# Mutational analysis of a nanobody against dihydrofolate reductase

The target was a bacterial dihydrofolate reductase.

Target sequence: MIGLIVAYSKNHVIGIDGHMPWNIPEELERFKELTTGNVIIMGRLTHKDIGRILPNRTNIIISNTEKFEGENCYTVSSLEDALKIAGNRDTYIIGGEQLFKTAIEFVDKMYITLIEQEFKGDRYFPYFDETKFDMITEKEISGDICYKYLTYIRKQ

Starting nanobody, numbered sequentially along the chain: QVQLVESGGGMVQPGGSLRLSCAASGFTFSDSAMSWVRRAPGKGPEWVSTISNSGGTASYAESVEGRFTISRDNAKNTLYLQMNSLKPEDTALYYCAELPRYYNTESPTYWGQGTQVTVSS

Here is the predicted structure of the unmutated complex.
């Protein structure tokens, strides 16, 4: 399975200065649970924003200009090479904007956390044609910040 | 050690003003996006405001927009919240916090001890 994971606001904001604009510990824990033991693929700037190699999962960073070294860390020059290293393992594209734009065209599933208010930010998740996917609302959380876990599954 | 120390709370009448401060140490403050969060009696935490690392971009909860202004002084490692036109529903313990890094699941979230704001006649 090849998917993407993203949390974005009503206005599609995913970040501000390399930070998440919200603090929702349960959402961060869900990301950890989905990706632990699996493969994550990201662009160079996303890796720099995270600020480390994430433990207990395979980190694949797409970069033509920098090499990142460490246990369970690969640097490749293309998404195609990243997918070759991933093989048939469960694989999650985690950002940024340009990689998401490419990924939307081919991933089997999108694991989306929709934050049900607007935020200001400097990074965005692209708008996409939702009619190409079947959407399942997995969970709705009401609270001081309301959010939903949505799974988009590509139509055959 | 990361430390966040809030101050400037107190008792005010409805319509009054307060300015909260948060002194930060133990991390590179100028690289961090910051937030104010409040906890009213008997309620969970409520997000109030977020500010970018440079201070150039800010967001506010609808309940405080137009009344509160978040700001920062990176030379003094200090975060501020100017609260105007205060209402009884603004009564809460106010905390500053660093926003989490993009999906860095291994970073702890740090909170200060909070500063009490009480708005009553």
């Amino acid at each position: 399975m090849i998917g993407l994971i993203v949390a974005y606001s009503k206005n599609h904001v995913i970040g501000i200065d390399g930070h998440m604009p919200w603090n929702i510990p349960e959402e961060l824990e869900r990301f950890k649970e989905l990706t632990t033991g699996n493969v994550i693929i990201m662009g160079r700037l996303t890796h720099k924003d995270i600020g480390r190699i994430l433990p207990n999962r395979t980190n694949i960073i797409i970069s033509n200009t920098e090499k990142f070294e460490g246990e369970n860390c690969y640097t490749v020059s293309s998404l195609e090479d990243a997918l070759k290293i991933a093989g048939n393992r469960d694989t999650y594209i985690i950002g940024g904007e340009q990689l998401f734009k490419t990924a939307i065209e081919f991933v089997d599933k999108m694991y989306i956390t929709l934050i049900e208010q607007e935020f200001k930010g400097d990074r965005y998740f692209p708008y996409f044609d939702e009619t190409k996917f079947d959407m399942i609302t997995e969970k709705e959380i009401s609270g001081d910040i309301c959010y939903k876990y949505l799974t988009y599954i590509r139509k055959q | 050690q990361v430390q966040l120390v809030e101050s400037g709370g107190g008792m005010v009448q409805p319509g009054g003003s307060l300015r909260l401060s948060c002194a930060a140490s133990g991390f590179t403050f100028s690289d961090s996006a910051m937030s104010w969060v409040r906890r009213a009696p008997g309620k969970g935490p409520e997000w109030v405001s977020t500010i970018s690392n440079s201070g150039g971009t800010a967001s506010y909860a609808e309940s405080v927009e137009g009344r509160f202004t978040i700001s920062r002084d990176n030379a003094k490692n200090t975060l501020y919240l100017q609260m105007n036109s205060l209402k009884p529903e603004d009564t809460a313990l106010y905390y500053c916090a660093e926003l989490p890094r993009y999906y860095n699941t291994e970073s702890p979230t740090y909170w200060g001890q909070g500063t009490q704001v009480t708005v009553s006649s």

All structures and binding outcomes described here were computed rather than measured.

## 1. Pro100 to Leu

The starting design served as the first reference. Its CDR3 residue Pro100 shared a backbone hydrogen bond with target Met20 and rested against Asn23 in the same target loop. Mutation to Leu was predicted to destabilize binding. The mutant could not be placed reliably, perhaps because the proline ring had held the backbone in shape for that bond.

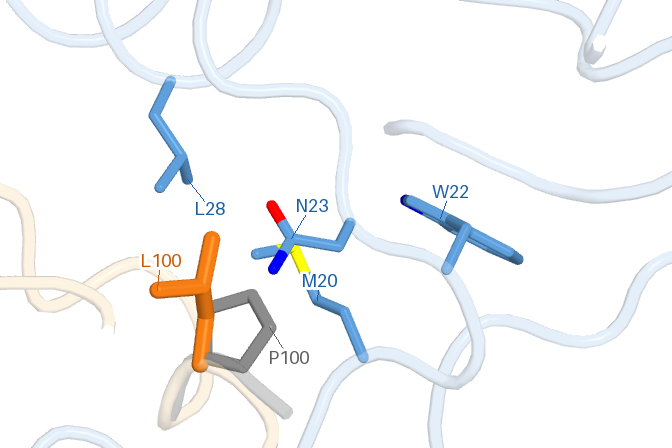
Pro100 to Leu, with the old side chain in gray, the new one in orange, and target Met20, Trp22 and Asn23 in blue. In every panel, a dashed line is a polar contact in that particular model; the text goes by what most predictions agree on, which may be fewer bonds.

## 2. Ala33 to Gln

Ala33 of CDR1 lay against target His19. For the Gln mutant, predicted binding strength fell sharply. No dependable complex emerged, and the space beside His19 may have been too small for the longer side chain.

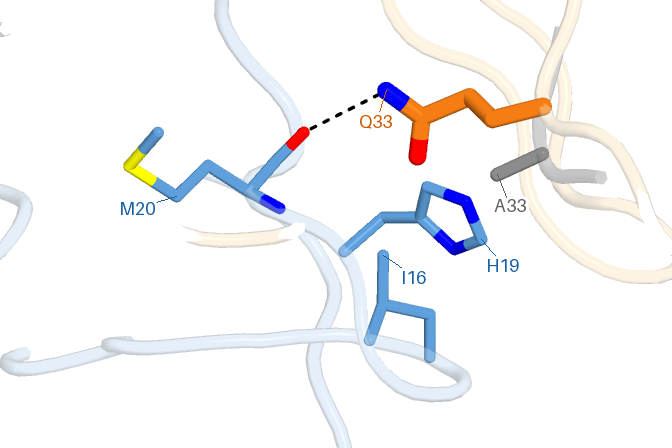
Ala33 to Gln, with target Ile16, His19 and Met20.

## 3. Tyr102 to Phe and Glu106 to Ala

In CDR3, Tyr102 hydrogen-bonded to the target backbone at Gly18 and Ile94 and touched Thr46. Binder Glu106 formed salt bridges with target Lys32 and Arg57 and contacted Arg52 and Pro55. The prediction for this pair of mutations was reduced binding. The binding geometry was uncertain, and loss of the hydroxyl, the negative charge or both could have been responsible.

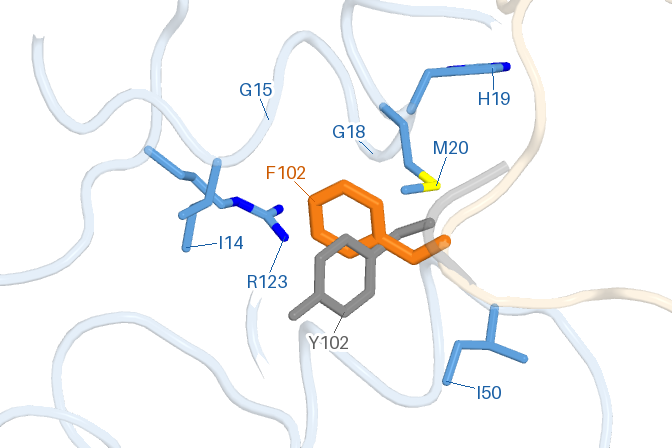
Tyr102 to Phe, with target Ile14, Gly18, Met20 and Ile50.

## 4. Thr57 to Ile

Thr57 of CDR2 sat against the target loop residues Ile16 and Lys120. Replacing it with Ile tightened the nanobody's modelled grip, and this mutant became the reference. Ile57 kept those contacts and also reached target Gly121. The larger, nonpolar side chain probably fitted better against Ile16 and the hydrocarbon stem of Lys120.

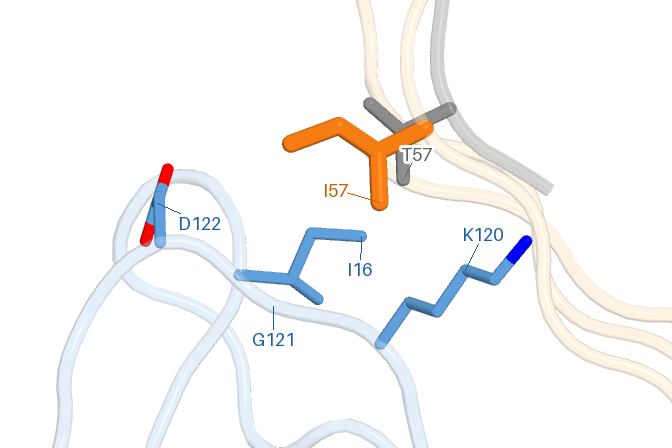
Thr57 to Ile, with target Ile16, Lys120, Gly121 and Asp122.

## 5. Tyr103 to Asp

Tyr103 of CDR3 nestled among target Met20 and the helix residues Glu27, Leu28 and Phe31, hydrogen-bonding to Glu27 and the Ala7 backbone. With Asp there, the nanobody was predicted to rank far below the reference. Its placement was unreliable. Asp presumably left the pocket underfilled and brought a repelling charge toward Glu27.

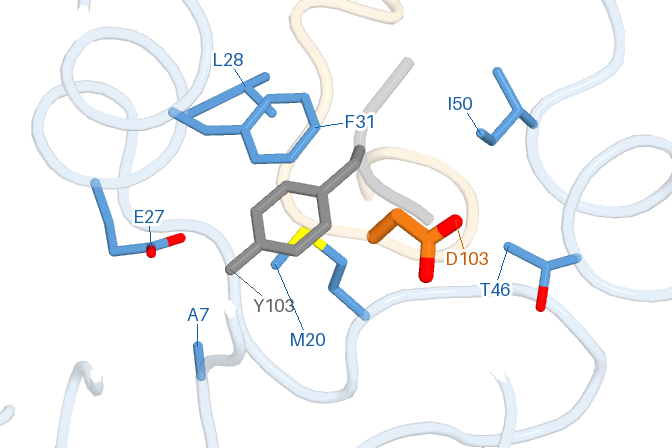
Tyr103 to Asp, overlaid on the reference pose, with target Ala7, Met20, Glu27 and Phe31.

## 6. Thr109 to Val

Thr109, late in CDR3, only grazed target Asn23. According to the model, mutation to Val likely enhanced binding, and it joined Ile57 in the reference. Val109 was equally peripheral, while the binder's framework Glu46 now lay near the like-charged target Asp144. These contacts did not explain the gain.

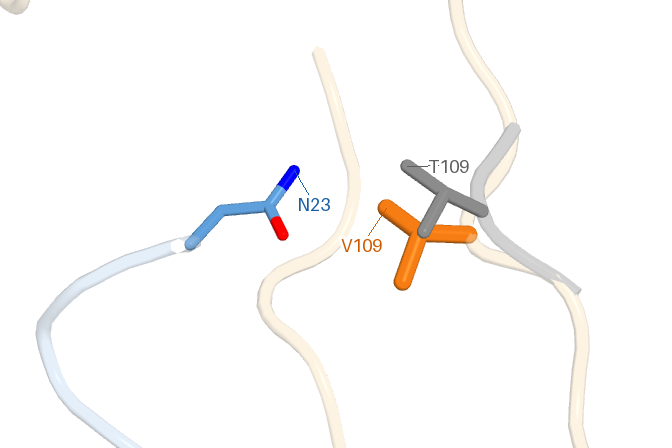
Thr109 to Val, with target Asn23.

## 7. Ser52 to Asp and Ile57 to Val

Both CDR2 residues touched target Ile16, and Ile57 also met target Lys120. Together, the mutations were predicted to be strongly destabilizing for binding. Those contacts survived, but Asp52 sat close to target Asp17. Binder Trp47 also lost its backbone hydrogen bond to target Asp144, and binder Pro100 its contact with target Trp22. Repulsion between the aspartates was a plausible cause, although neither mutation was tested alone.

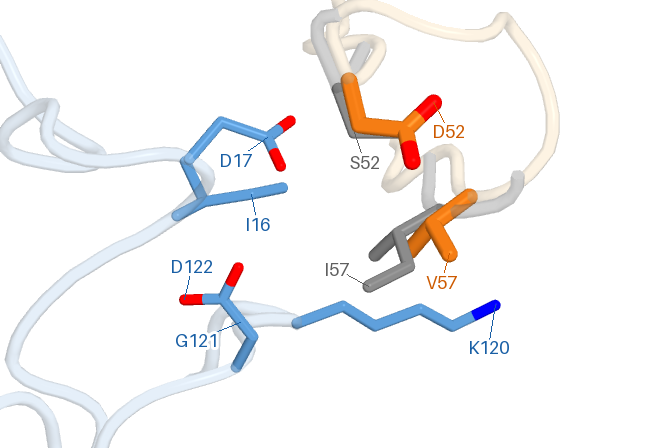
Ser52 to Asp and Ile57 to Val, with target Ile16, Asp17 and Lys120.

## 8. Pro100 to Lys

In the current reference, Pro100 retained its backbone bond to target Met20 and leaned on Trp22 and Asn23. For the Lys mutant, computed binding strength dropped steeply. No trustworthy pose was obtained, again suggesting that a flexible residue could not replace the rigid ring.

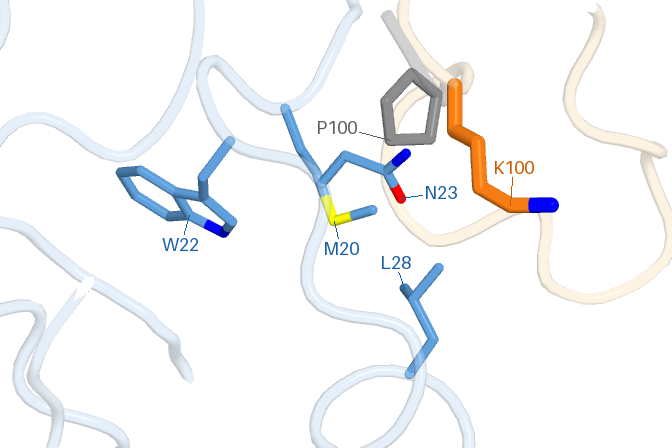
Pro100 to Lys, with target Met20, Trp22 and Asn23.

## 9. Tyr103 to Phe

This mutation removed only the hydroxyl of binder Tyr103, the residue hydrogen-bonded to target Ala7 and Glu27. The prediction was greatly reduced binding. The complex was poorly defined even though the aromatic ring remained, which implied that the pocket needed a hydrogen-bond donor as well as bulk.

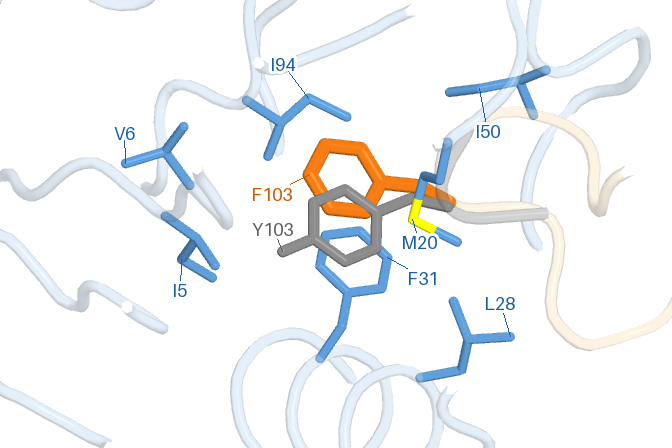
Tyr103 to Phe, with target Met20, Leu28 and Phe31.

## 10. Asp31 to Tyr and Asn53 to Tyr

Asp31 of CDR1 brushed target His19, while Asn53 of CDR2 lay against target Asp17 and made a backbone hydrogen bond to it. Changing both to Tyr greatly loosened the predicted grip. The tyrosines kept the same contacts, but binder Leu99 parted from target Trp22. The added bulk may have shifted the binder's loops, though the contacts hardly accounted for so large a loss.

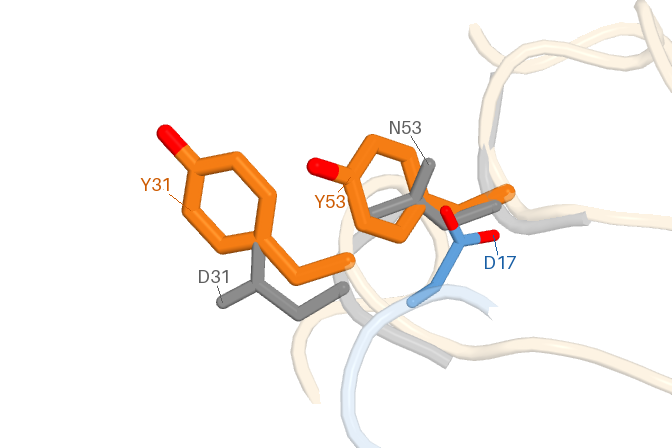
Asp31 to Tyr and Asn53 to Tyr, with target Asp17.

## 11. Pro100 to Asn

Binder Pro100, alongside target Met20, Trp22 and Asn23, was next exchanged for a small polar residue. With Asn, the nanobody was expected to rank far below the reference. No convincing arrangement was found. Since nonpolar, basic and neutral polar replacements had all fared worse, proline's backbone constraint seemed the likeliest explanation.

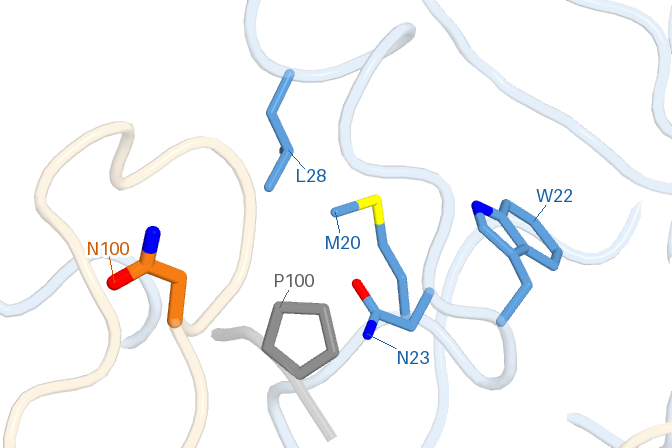
Pro100 to Asn, with target Met20, Trp22 and Asn23.

## 12. Asn104 to Leu

Asn104 of CDR3 touched target Ile50 and Arg52 and hydrogen-bonded to the Ile50 backbone. The model indicated that Leu likely diminished binding by a wide margin. Its contacts could not be assigned with confidence, but a Leu side chain cannot form hydrogen bonds, which may have cost the loop an anchor.

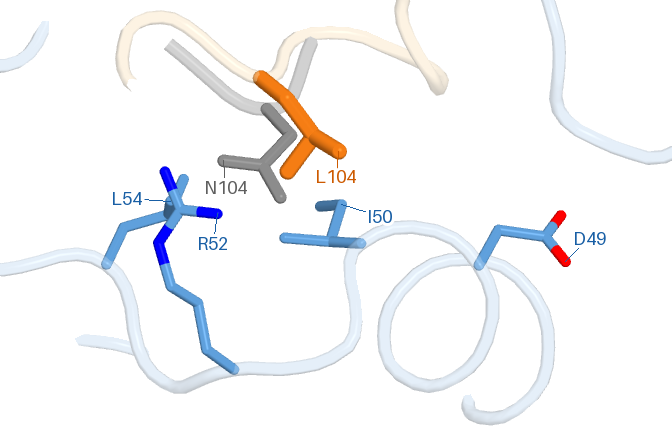
Asn104 to Leu, with target Asp49, Ile50 and Arg52.

## 13. Glu106 to Ala

In this reference, binder Glu106 formed a salt bridge with target Lys32 and rested on Arg52 and Pro55. Mutation to Ala, now made alone, was computed to destabilize binding severely. Ala106 retained only the Arg52 contact, and binder Trp47 lost its bond to target Asp144. This basic patch of the target appeared to favor an acidic partner.

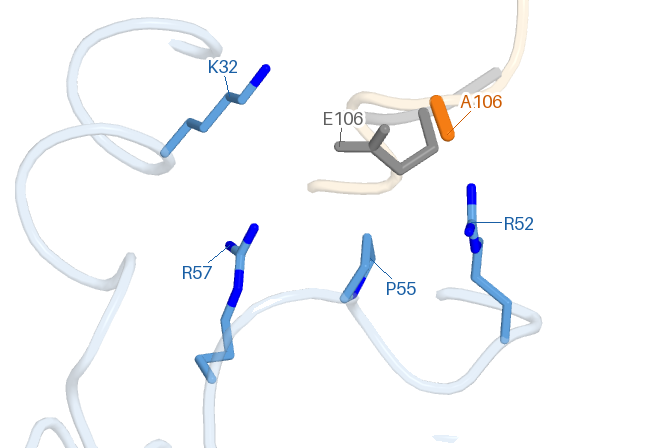
Glu106 to Ala, with target Lys32, Arg52, Pro55 and Arg57.

## 14. Ser32 to Ile and Tyr103 to Arg

Ser32 of CDR1 scarcely reached target His19, whereas binder Tyr103 filled the pocket containing target Glu27. For the double mutant, predicted binding strength grew, and it became the reference.

Ile32 remained at the margin. Arg103 gave up the contacts with target Ala7 and Leu28, kept those with Met20 and Phe31, and formed a salt bridge with Glu27. Binder Pro100 and Tyr102 settled against target Met20, and binder Glu106 regained its bridge to target Arg57. Binder Glu46 no longer crowded target Asp144, while binder Asn104 kept only its hydrogen bond to target Ile50. A long, positive hydrogen-bond donor plausibly suited Glu27, consistent with the Asp and Phe results, but the gain could not be assigned to either mutation alone.

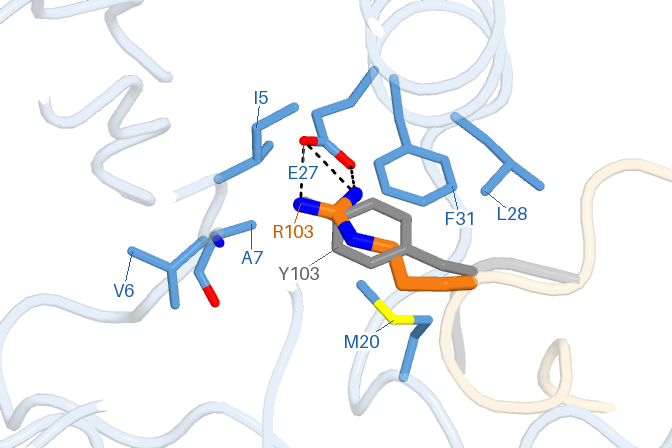
Tyr103 to Arg, with target Ala7, Met20, Glu27 and Phe31.

## 15. Ser52 to Tyr and Pro100 to Asp

Binder Ser52 contacted target Ile16, and binder Pro100 lay along target Met20 and Asn23. The prediction for the combined mutations was much weaker binding. The nanobody's position was unresolved. Crowding by Tyr52 was possible, although the earlier mutants suggested that losing the proline could have sufficed.

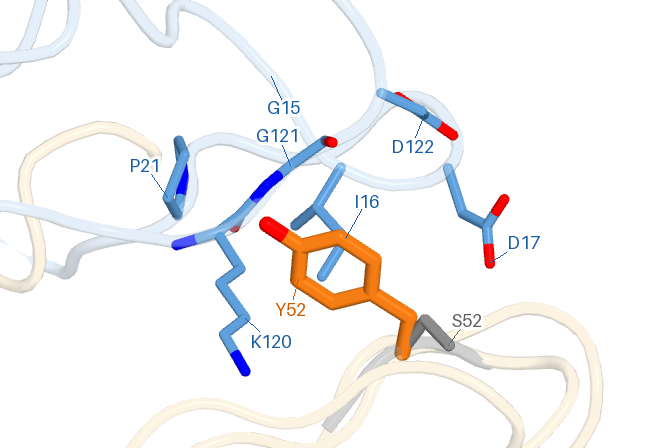
Ser52 to Tyr, overlaid on the reference pose, with target Ile16, Asp17 and Lys120.

## 16. Ile32 to Leu

Binder Ile32 made only glancing contact with target His19. Exchanging it for its isomer Leu loosened the modelled grip. Leu32 actually lay more closely against His19, so lost contact did not explain the result. Isoleucine's branching near the backbone may have better supported the shape of CDR1.

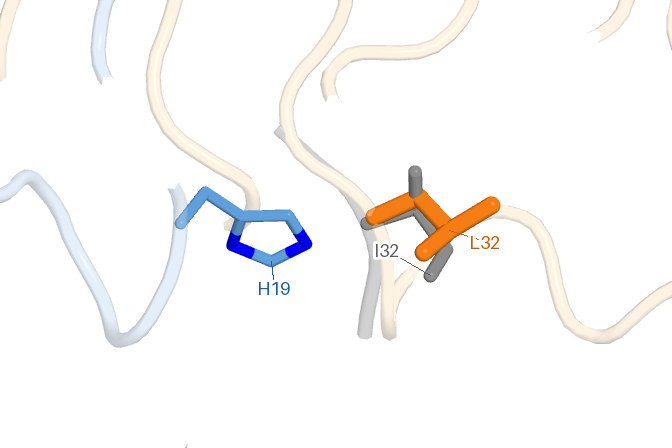
Ile32 to Leu, with target His19.

## 17. Ile32 to Ser and Thr105 to Glu

Binder Ile32, at the edge of target His19, was returned to Ser. Thr105 of CDR3, which lay on the target helix at Leu28, Phe31 and Lys32, became Glu. With both mutations, the nanobody was predicted to rank below the reference.

Ser32 stayed peripheral, while Glu105 left target Phe31 and formed a salt bridge with Arg57. Binder Glu106 lost target Lys32, Pro55 and Arg57 and paired with Arg52 instead. Binder Pro100 and Asn104 gained contacts with target Leu28 and Arg52, respectively. The adjacent glutamates may have competed for the basic patch, but removing Ile32 could also have contributed.

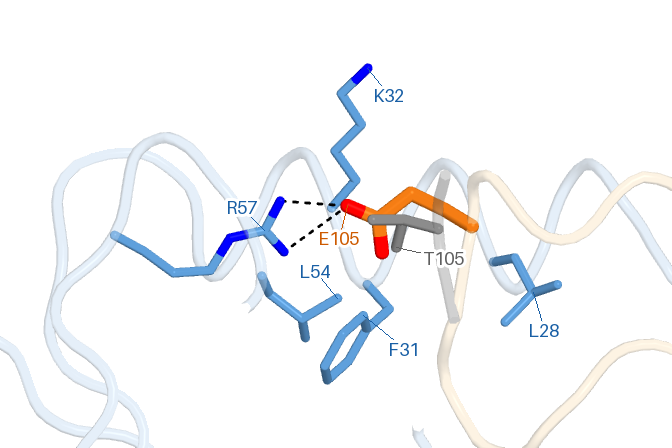
Thr105 to Glu, with target Leu28, Phe31, Lys32 and Arg57.

## The final design and what the predictions favored

The best design was mutant 14, which carried Ser32 to Ile, Thr57 to Ile, Tyr103 to Arg and Thr109 to Val. It was predicted to bind far better than the starting nanobody, and its interface was modelled with confidence.

Final sequence: QVQLVESGGGMVQPGGSLRLSCAASGFTFSDIAMSWVRRAPGKGPEWVSTISNSGGIASYAESVEGRFTISRDNAKNTLYLQMNSLKPEDTALYYCAELPRYRNTESPVYWGQGTQVTVSS

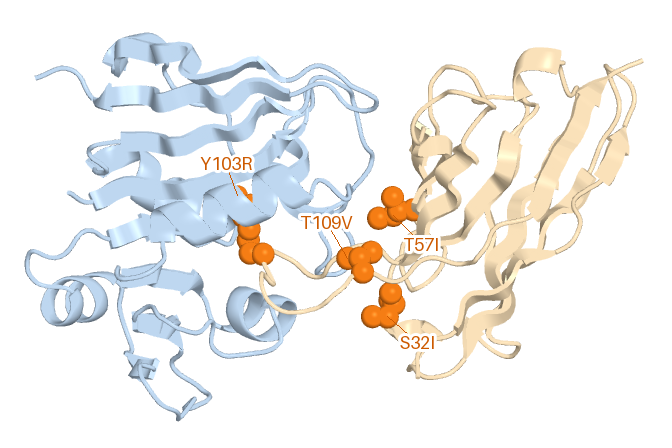
The final complex, with the target in pale blue, the binder in pale orange and the side chains that differ from the start as orange spheres.

CDR3 carried most of the interface. The predictions favored a rigid Pro100 against the target's Met20 loop, and a long hydrogen-bond donor at binder position 103 facing target Glu27, with Arg in the best design. They also favored a polar Asn104 at the backbone of target Ile50 and an acidic Glu106 beside target Lys32 and Arg57. Binder Tyr102 and Thr105 were retained, although each was tested only in a double mutant.

Among the other binder positions, the predictions favored a small Ala33 beside target His19 and a hydrophobic Ile57 against target Ile16 and Lys120. Ile32 and Val109, both nonpolar and branched near the backbone, were preferred despite making little contact.

The changes to avoid in the binder were replacing Pro100, placing Asp or Phe at 103, removing the polar groups at 104 or 106, and lengthening residue 33 to Gln. On the weaker evidence of double mutants, the predictions also disfavored acidic or bulky residues at 52, tyrosines at 31 and 53, and an additional acid at 105.